Side-chain swaps in a nanobody against an integrase SAM-like domain protein

The target was an integrase SAM-like N-terminal domain-containing protein from Marinobacteraceae.

Target sequence: MGIPEALRQSSPGLADQLRTAIEKQQLNQRAEQTYLHWIDRFVLFHDLRDPSGFSDEEQQQFLAYLRDSLRLSRARLNQARQALMFFYADVLGKPVTDSTVAA

Starting nanobody, numbered sequentially along the chain: DVQLVESGGGLVQAGGSLRLSCAASGFTISDDIMYWGRQAPGKGREWVSDIYARTDTKYYASSVKGRFTISRDNAKNTLYLQMNNLKPEDTALYYCVKLSLGRYPYISVWGQGTQVTVSS

Predicted complex (target, then binder):
Amino acid sequence: MGIPEALRQSSPGLADQLRTAIEKQQLNQRAEQTYLHWIDRFVLFHDLRDPSGFSDEEQQQFLAYLRDSLRLSRARLNQARQALMFFYADVLGKPVTDSTVAA
Amino acid sequence: DVQLVESGGGLVQAGGSLRLSCAASGFTISDDIMYWGRQAPGKGREWVSDIYARTDTKYYASSVKGRFTISRDNAKNTLYLQMNNLKPEDTALYYCVKLSLGRYPYISVWGQGTQVTVSS
Repeated sequence: MGIPEALRQSSPGLADQLRTAIEKQQLNQRAEQTYLHWIDRFVLFHDLRDPSGFSDEEQQQFLAYLRDSLRLSRARLNQARQALMFFYADVLGKPVTDSTVAA
Repeated sequence: DVQLVESGGGLVQAGGSLRLSCAASGFTISDDIMYWGRQAPGKGREWVSDIYARTDTKYYASSVKGRFTISRDNAKNTLYLQMNNLKPEDTALYYCVKLSLGRYPYISVWGQGTQVTVSS
């Protein structure tokens, strides 16, 4: 099963929560793979730090890296945003904020 | 003081192979995120592959997956890109990049690049 290894190394309890949230949301395989991919890269980008304590700033840093350094398409950036929204709202149970949503 | 120097480019026929090197100085490659990018004539820059130092985790652009392999030799402080089954569309200036994380905006250091030309 495709739980991100970076999350497992940084916060094993969150890896279990991620698995539970995927099941609860009944994500199809393509959506699951997309979200797991971006969550893995997000945690790797922040050097395996525990993401449960992050502010919106860490999300903005990662999205800026994807946009400015890697120059990924708008579609790929939107996928990453959606994965982060899922992670913080559905996995960590935090309120959705405007930091990951364009005004 | 931080410096990246790419080498190993050249002219190769389609189907051929090349191994690019990126020699790093002024930092230890085992500590940072590094990636290969490329820029074809008349096109924007394109990410090719990245490697995360702490976990040795690797990602590839879909256009090169299965043909290219990123790796590193920490003793030589050198990043590599093994390129197999080369195609004319792989023709580009290839460059390596290092990222310094931990603050926003992050700081990136770029090599000057090495030219790869794939003839049909």

All structures and binding effects were predicted from computer-modelled interfaces, not measured.

1. The first candidate, I33->F/Y106->R, ranked worse than the starting nanobody. In the binder, I33 of CDR1 had rested against target F45, while Y106 of CDR3 had packed against target Y65 and hydrogen-bonded to target S69. Neither replacement could be placed reliably, so the loss could not be traced to either swap.

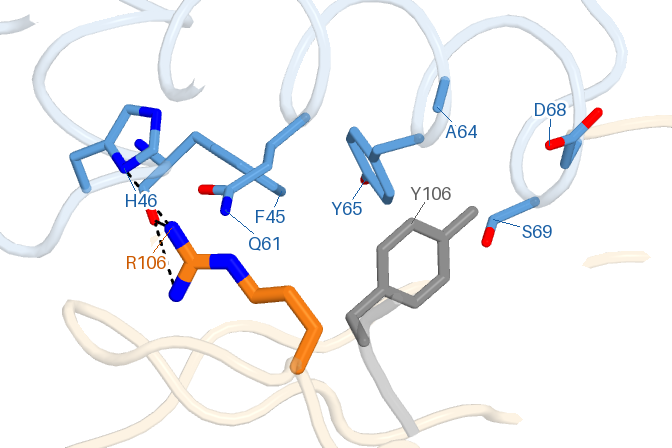
Y106->R near target F45, Y65 and S69, with the old side chain gray, the new one orange and target residues blue. Each close-up shows one of several predicted models, with close polar atoms joined by dashes; some don't hold up in repeat predictions, and the text doesn't count them.

2. Y52->F/R54->H, both in CDR2, gave a poorer predicted binder than the start. Binder Y52 had touched target L44, and binder R54 had formed a salt bridge with target D47. The new arrangement was uncertain. Histidine is shorter than arginine and mostly uncharged, so a weakened salt bridge was plausible, but the missing tyrosine hydroxyl may also have mattered.

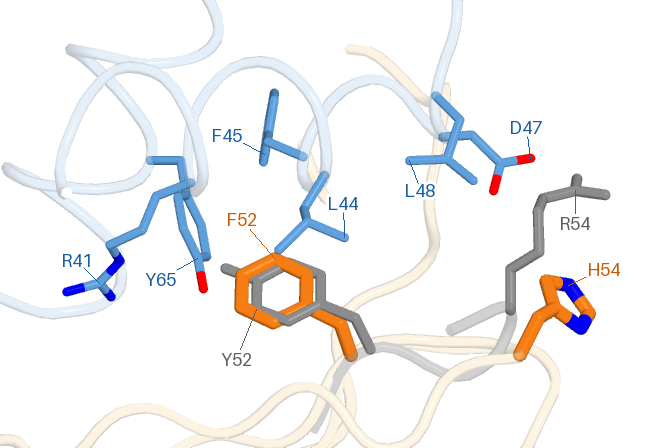
Y52->F/R54->H beside target R41, L44, F45 and D47.

3. With Y52->W/R54->Y, predicted affinity decreased sharply from the start. No dependable pose emerged. Tryptophan may have been too bulky beside target L44, and tyrosine offered no positive charge to target D47, but their separate effects were unknown.

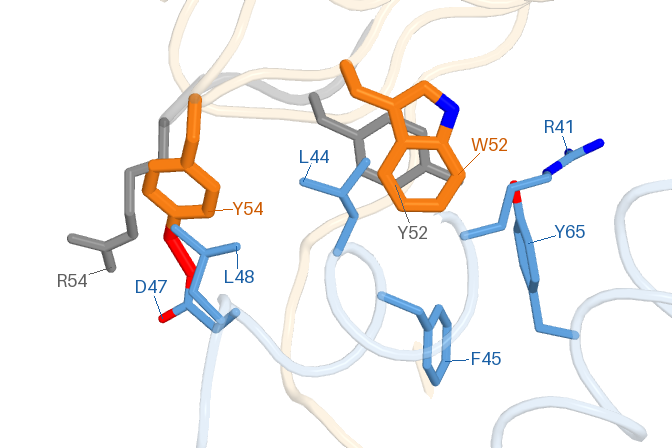
Y52->W/R54->Y with target R41, L44, F45 and D47.

4. The single swap Y59->Q ranked far lower than the start. Binder Y59, in CDR2, had lain across H37, R41 and L44 of a target helix and hydrogen-bonded to target D40. Glutamine's placement was unresolved. It can form hydrogen bonds but lacks a broad ring, which suggested that covering this helix was an important part of the tyrosine's role.

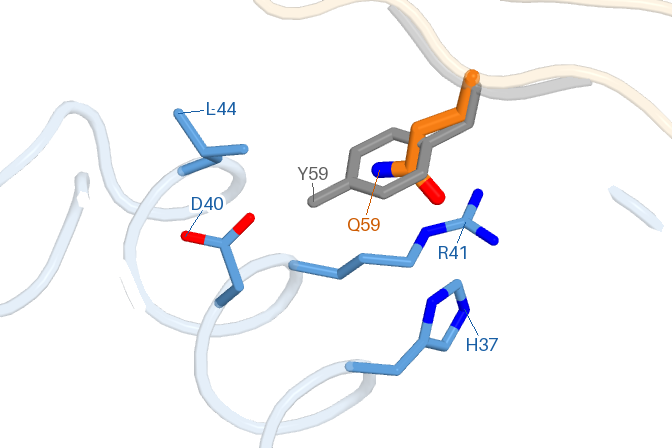
Y59->Q laid onto the earlier design's pose, near target H37, D40, R41 and L44.

5. I33->L ranked better than the start and became the best design so far. Binder residue 33 exchanged its contact with target F45 for one with target Y65. Elsewhere, binder Y104 gained packing and a hydrogen bond with target E57. Leucine matches isoleucine in size but branches farther from the backbone, so the gain may have come from a change of shape that let the neighbouring CDR3 settle differently.

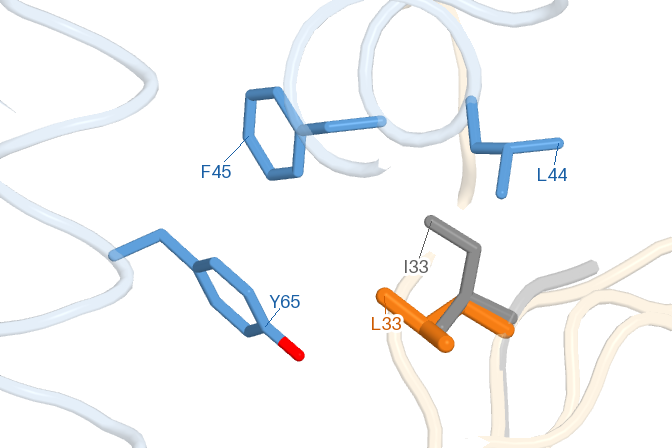
I33->L among target L44, F45 and Y65.

6. Adding Y59->I/Y106->A to the L33 design brought a predicted loss. The swaps removed one ring from target H37, R41 and L44 and another from target Y65, along with the hydroxyls that could form hydrogen bonds. The smaller replacements probably covered less surface, although the model could not position them with confidence.

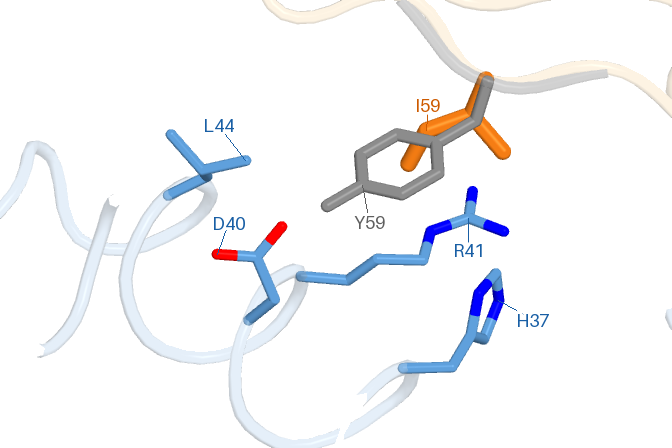
Y59->I superimposed on the earlier design's pose, with target H37, D40, R41 and L44.

7. Y106->F ranked about level with the best design so far and was not kept. Binder Y106 had contacted target Y65 and hydrogen-bonded to target S69. Phenylalanine gave up that bond but nestled among target F45, Q61, A64 and Y65, while binder Y104 lost its hydrogen bond to target E57. Broader packing may have offset the polar losses.

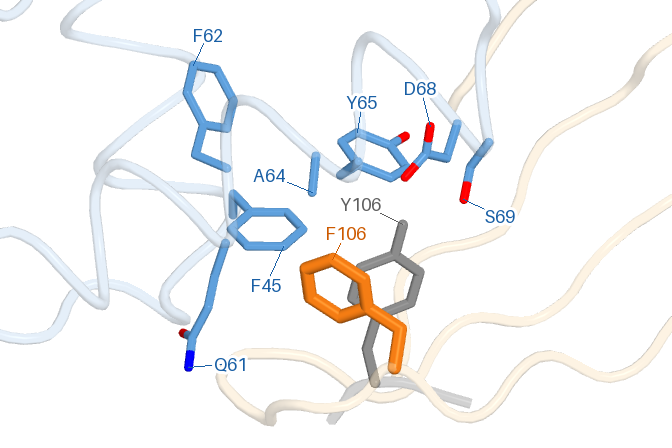
Y106->F near target F45, Q61, A64, Y65 and S69.

8. Y104->G decreased predicted affinity relative to the L33 design. Binder Y104, in CDR3, had leaned on target E57 and Q61 and hydrogen-bonded to E57. Glycine only grazed Q61, and binder framework residue W47 lost contact with target R41. In this setting, nothing appeared to make up for the missing ring.

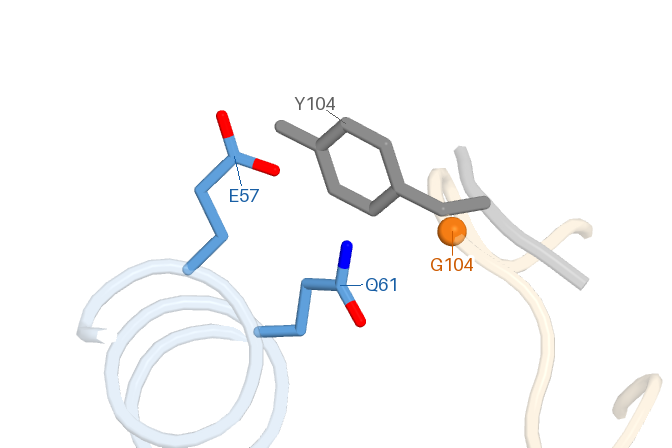
Y104->G beside target E57 and Q61.

9. The candidate carrying Y52->K ranked far worse than the best design so far. Binder Y52 had sat against target L44, whereas lysine had no trustworthy placement. A flexible, positively charged chain was probably a poor substitute for a ring beside that hydrophobic residue, especially with the positive target R41 nearby.

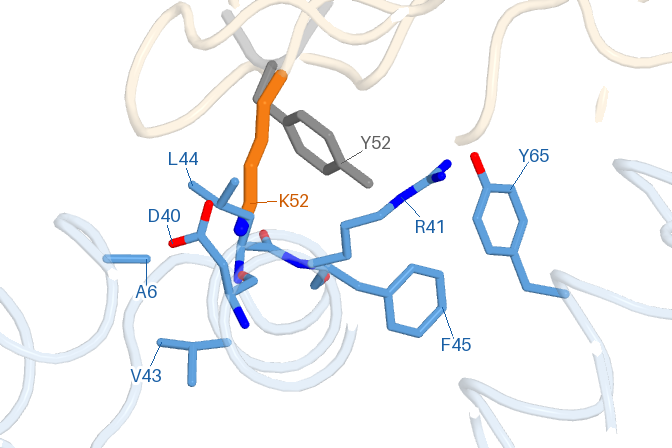
Y52->K laid onto the earlier design's pose, near target R41, L44 and F45.

10. Y59->I/Y104->R produced a large predicted loss against the L33 design. One binder tyrosine had covered target H37, R41 and L44, and the other target E57 and Q61. The new contacts were uncertain and neither swap was isolated, but the result agreed with the earlier losses on replacing Y59.

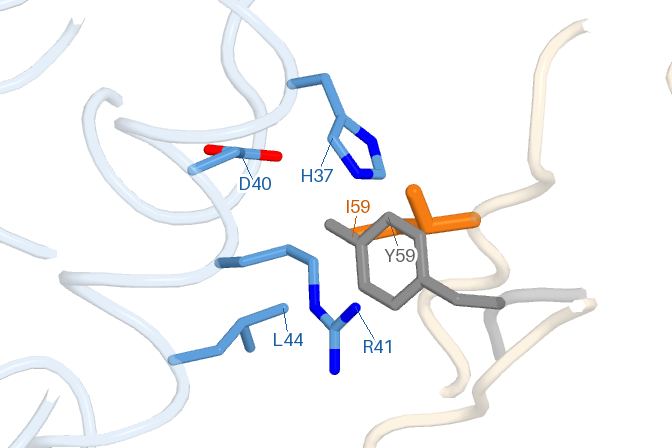
Y59->I with target H37, D40, R41 and L44.

11. Y35->I made a far poorer predicted binder than the best design so far. Binder Y35, in CDR1, had packed against target S69 and L70 and hydrogen-bonded to the backbone of S69. Isoleucine was not reliably positioned. Being shorter and without a hydroxyl, it may simply have failed to reach this end of the target helix.

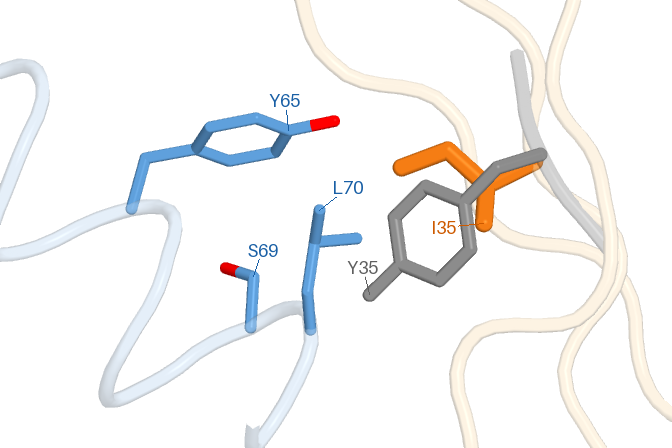
Y35->I superimposed on the earlier design's pose, beside target Y65, S69 and L70.

12. Y104->D ranked lower than the L33 design. The swap removed the binder ring that had met target E57 and Q61, and the resulting pose was unclear. Repulsion between aspartate and the equally negative E57 could have added to the cost of lost packing.

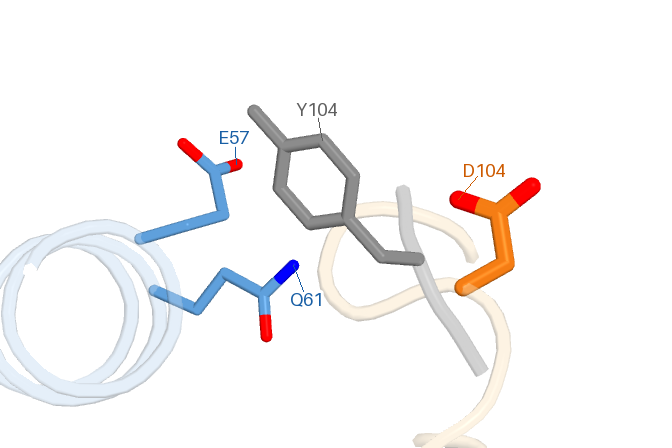
Y104->D near target E57 and Q61.

13. With L33->P/T57->A, predicted affinity increased, and this candidate became the best design so far. Binder L33 had contacted target Y65, whereas proline only brushed target F45. Binder residue 57 stayed against target L44 as alanine. New packing appeared between binder Y52 and target F45, binder R54 and target D47, and binder Y104 and target Q60. Meanwhile, binder Y35 and Y104 lost their hydrogen bonds to target S69 and E57, respectively, and binder W47 left target R41. Proline may have stiffened CDR1, but these mixed changes did not clearly explain the gain, and neither swap could be credited alone.

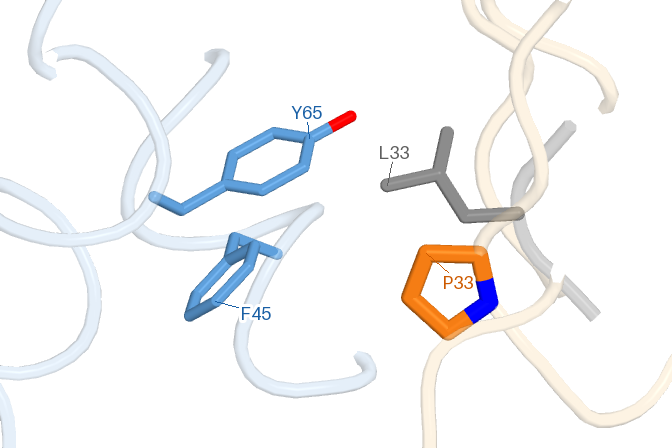
L33->P beside target F45 and Y65.

14. Y104->G, now made on the P33/A57 design, ranked higher and was carried forward. Here binder Y104 had rested on target Q60 and Q61 without a hydrogen bond. Glycine instead used its backbone to hydrogen-bond to target E57 and Q61, perhaps because its small size and flexibility let the loop approach closely. The same swap had been a predicted loss in candidate 8, where it removed a hydrogen bond and formed none. Its value evidently depended on the rest of the binder.

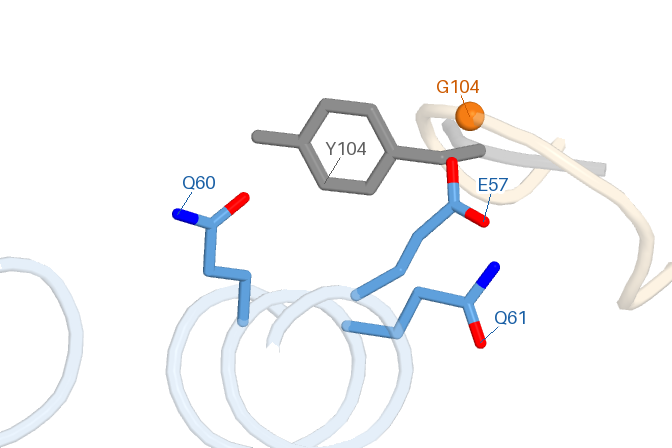
Y104->G with target E57, Q60 and Q61.

15. L99->I/P105->K ranked worse than the G104 design. Binder residue 99 kept its contacts with target F45 and Y65, and K105 made only glancing contact with target Q61, where proline had had no steady partner. Binder P33 even gained packing against target F45, and binder Y35 regained its hydrogen bond to the target S69 backbone. The contacts did not explain the loss, although removing proline may have loosened CDR3.

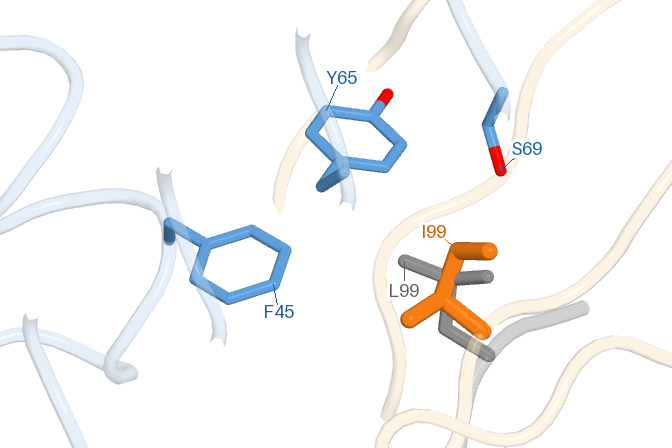
L99->I near target F45, Y65 and S69.

16. Y52->F on its own was a poorer predicted binder than the best design so far. Binder Y52 had packed against target R41 and L44 and hydrogen-bonded to R41. Phenylalanine kept L44 and touched target F45 but no longer engaged R41, and binder W47 lost contact with target L72. Since the swap removed only a hydroxyl, that group probably helped hold the ring against R41.

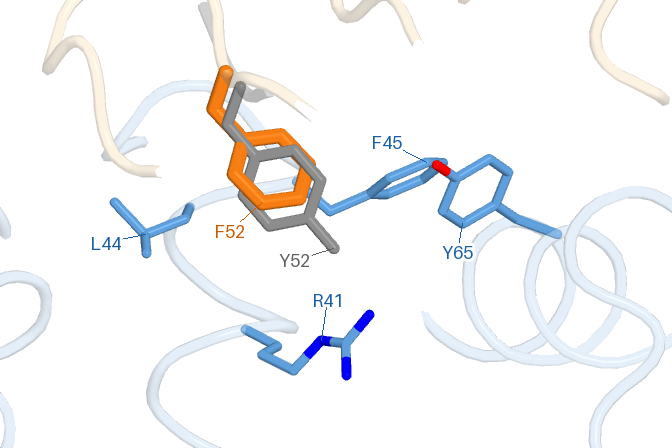
Y52->F among target R41, L44, F45 and Y65.

Candidate 14 was the best overall, differing from the start by I33->P/T57->A/Y104->G. It ranked far better than the start, and its interface was predicted with moderate confidence.

Final sequence: DVQLVESGGGLVQAGGSLRLSCAASGFTISDDPMYWGRQAPGKGREWVSDIYARTDAKYYASSVKGRFTISRDNAKNTLYLQMNNLKPEDTALYYCVKLSLGRGPYISVWGQGTQVTVSS

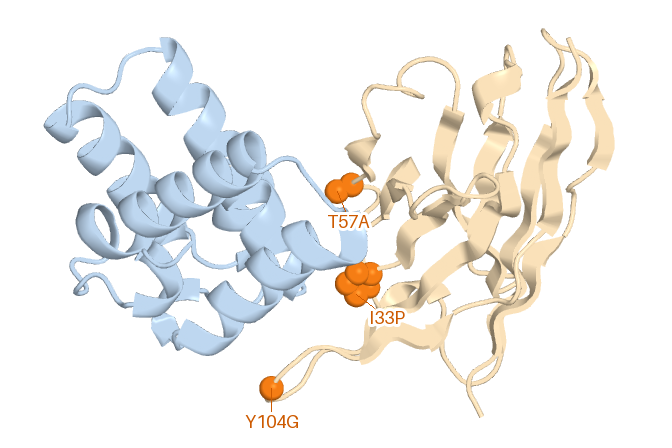
The whole final complex, with the target pale blue, the binder pale orange and the side chains that differ from the start as orange spheres.

On the target helix bearing H37, R41 and L44, the predictions favored tyrosines at binder positions 52 and 59. Every candidate that replaced either ranked lower, and at 52 even the hydroxyl appeared to matter. Small residues, T55 and A57 in the binder, also met target L44. Salt bridges joined binder D50 to target R41 and binder R54 to target D47, although neither was tested alone.

Around target F45, Y65 and S69, the favored design presented hydrophobic and aromatic side chains at binder Y35, L99, L101 and Y106. Position 35 strongly preferred tyrosine to isoleucine, whereas 106 accepted phenylalanine. Proline at 33 and alanine at 57 were favored as a pair, and with them in place, so was glycine at 104, whose backbone reached target E57 and Q61.

The predictions argued against trading the binder's rings at 35, 52 and 59 for smaller or charged side chains, against aspartate at 104 near target E57, and against assuming that a swap would behave alike in every background.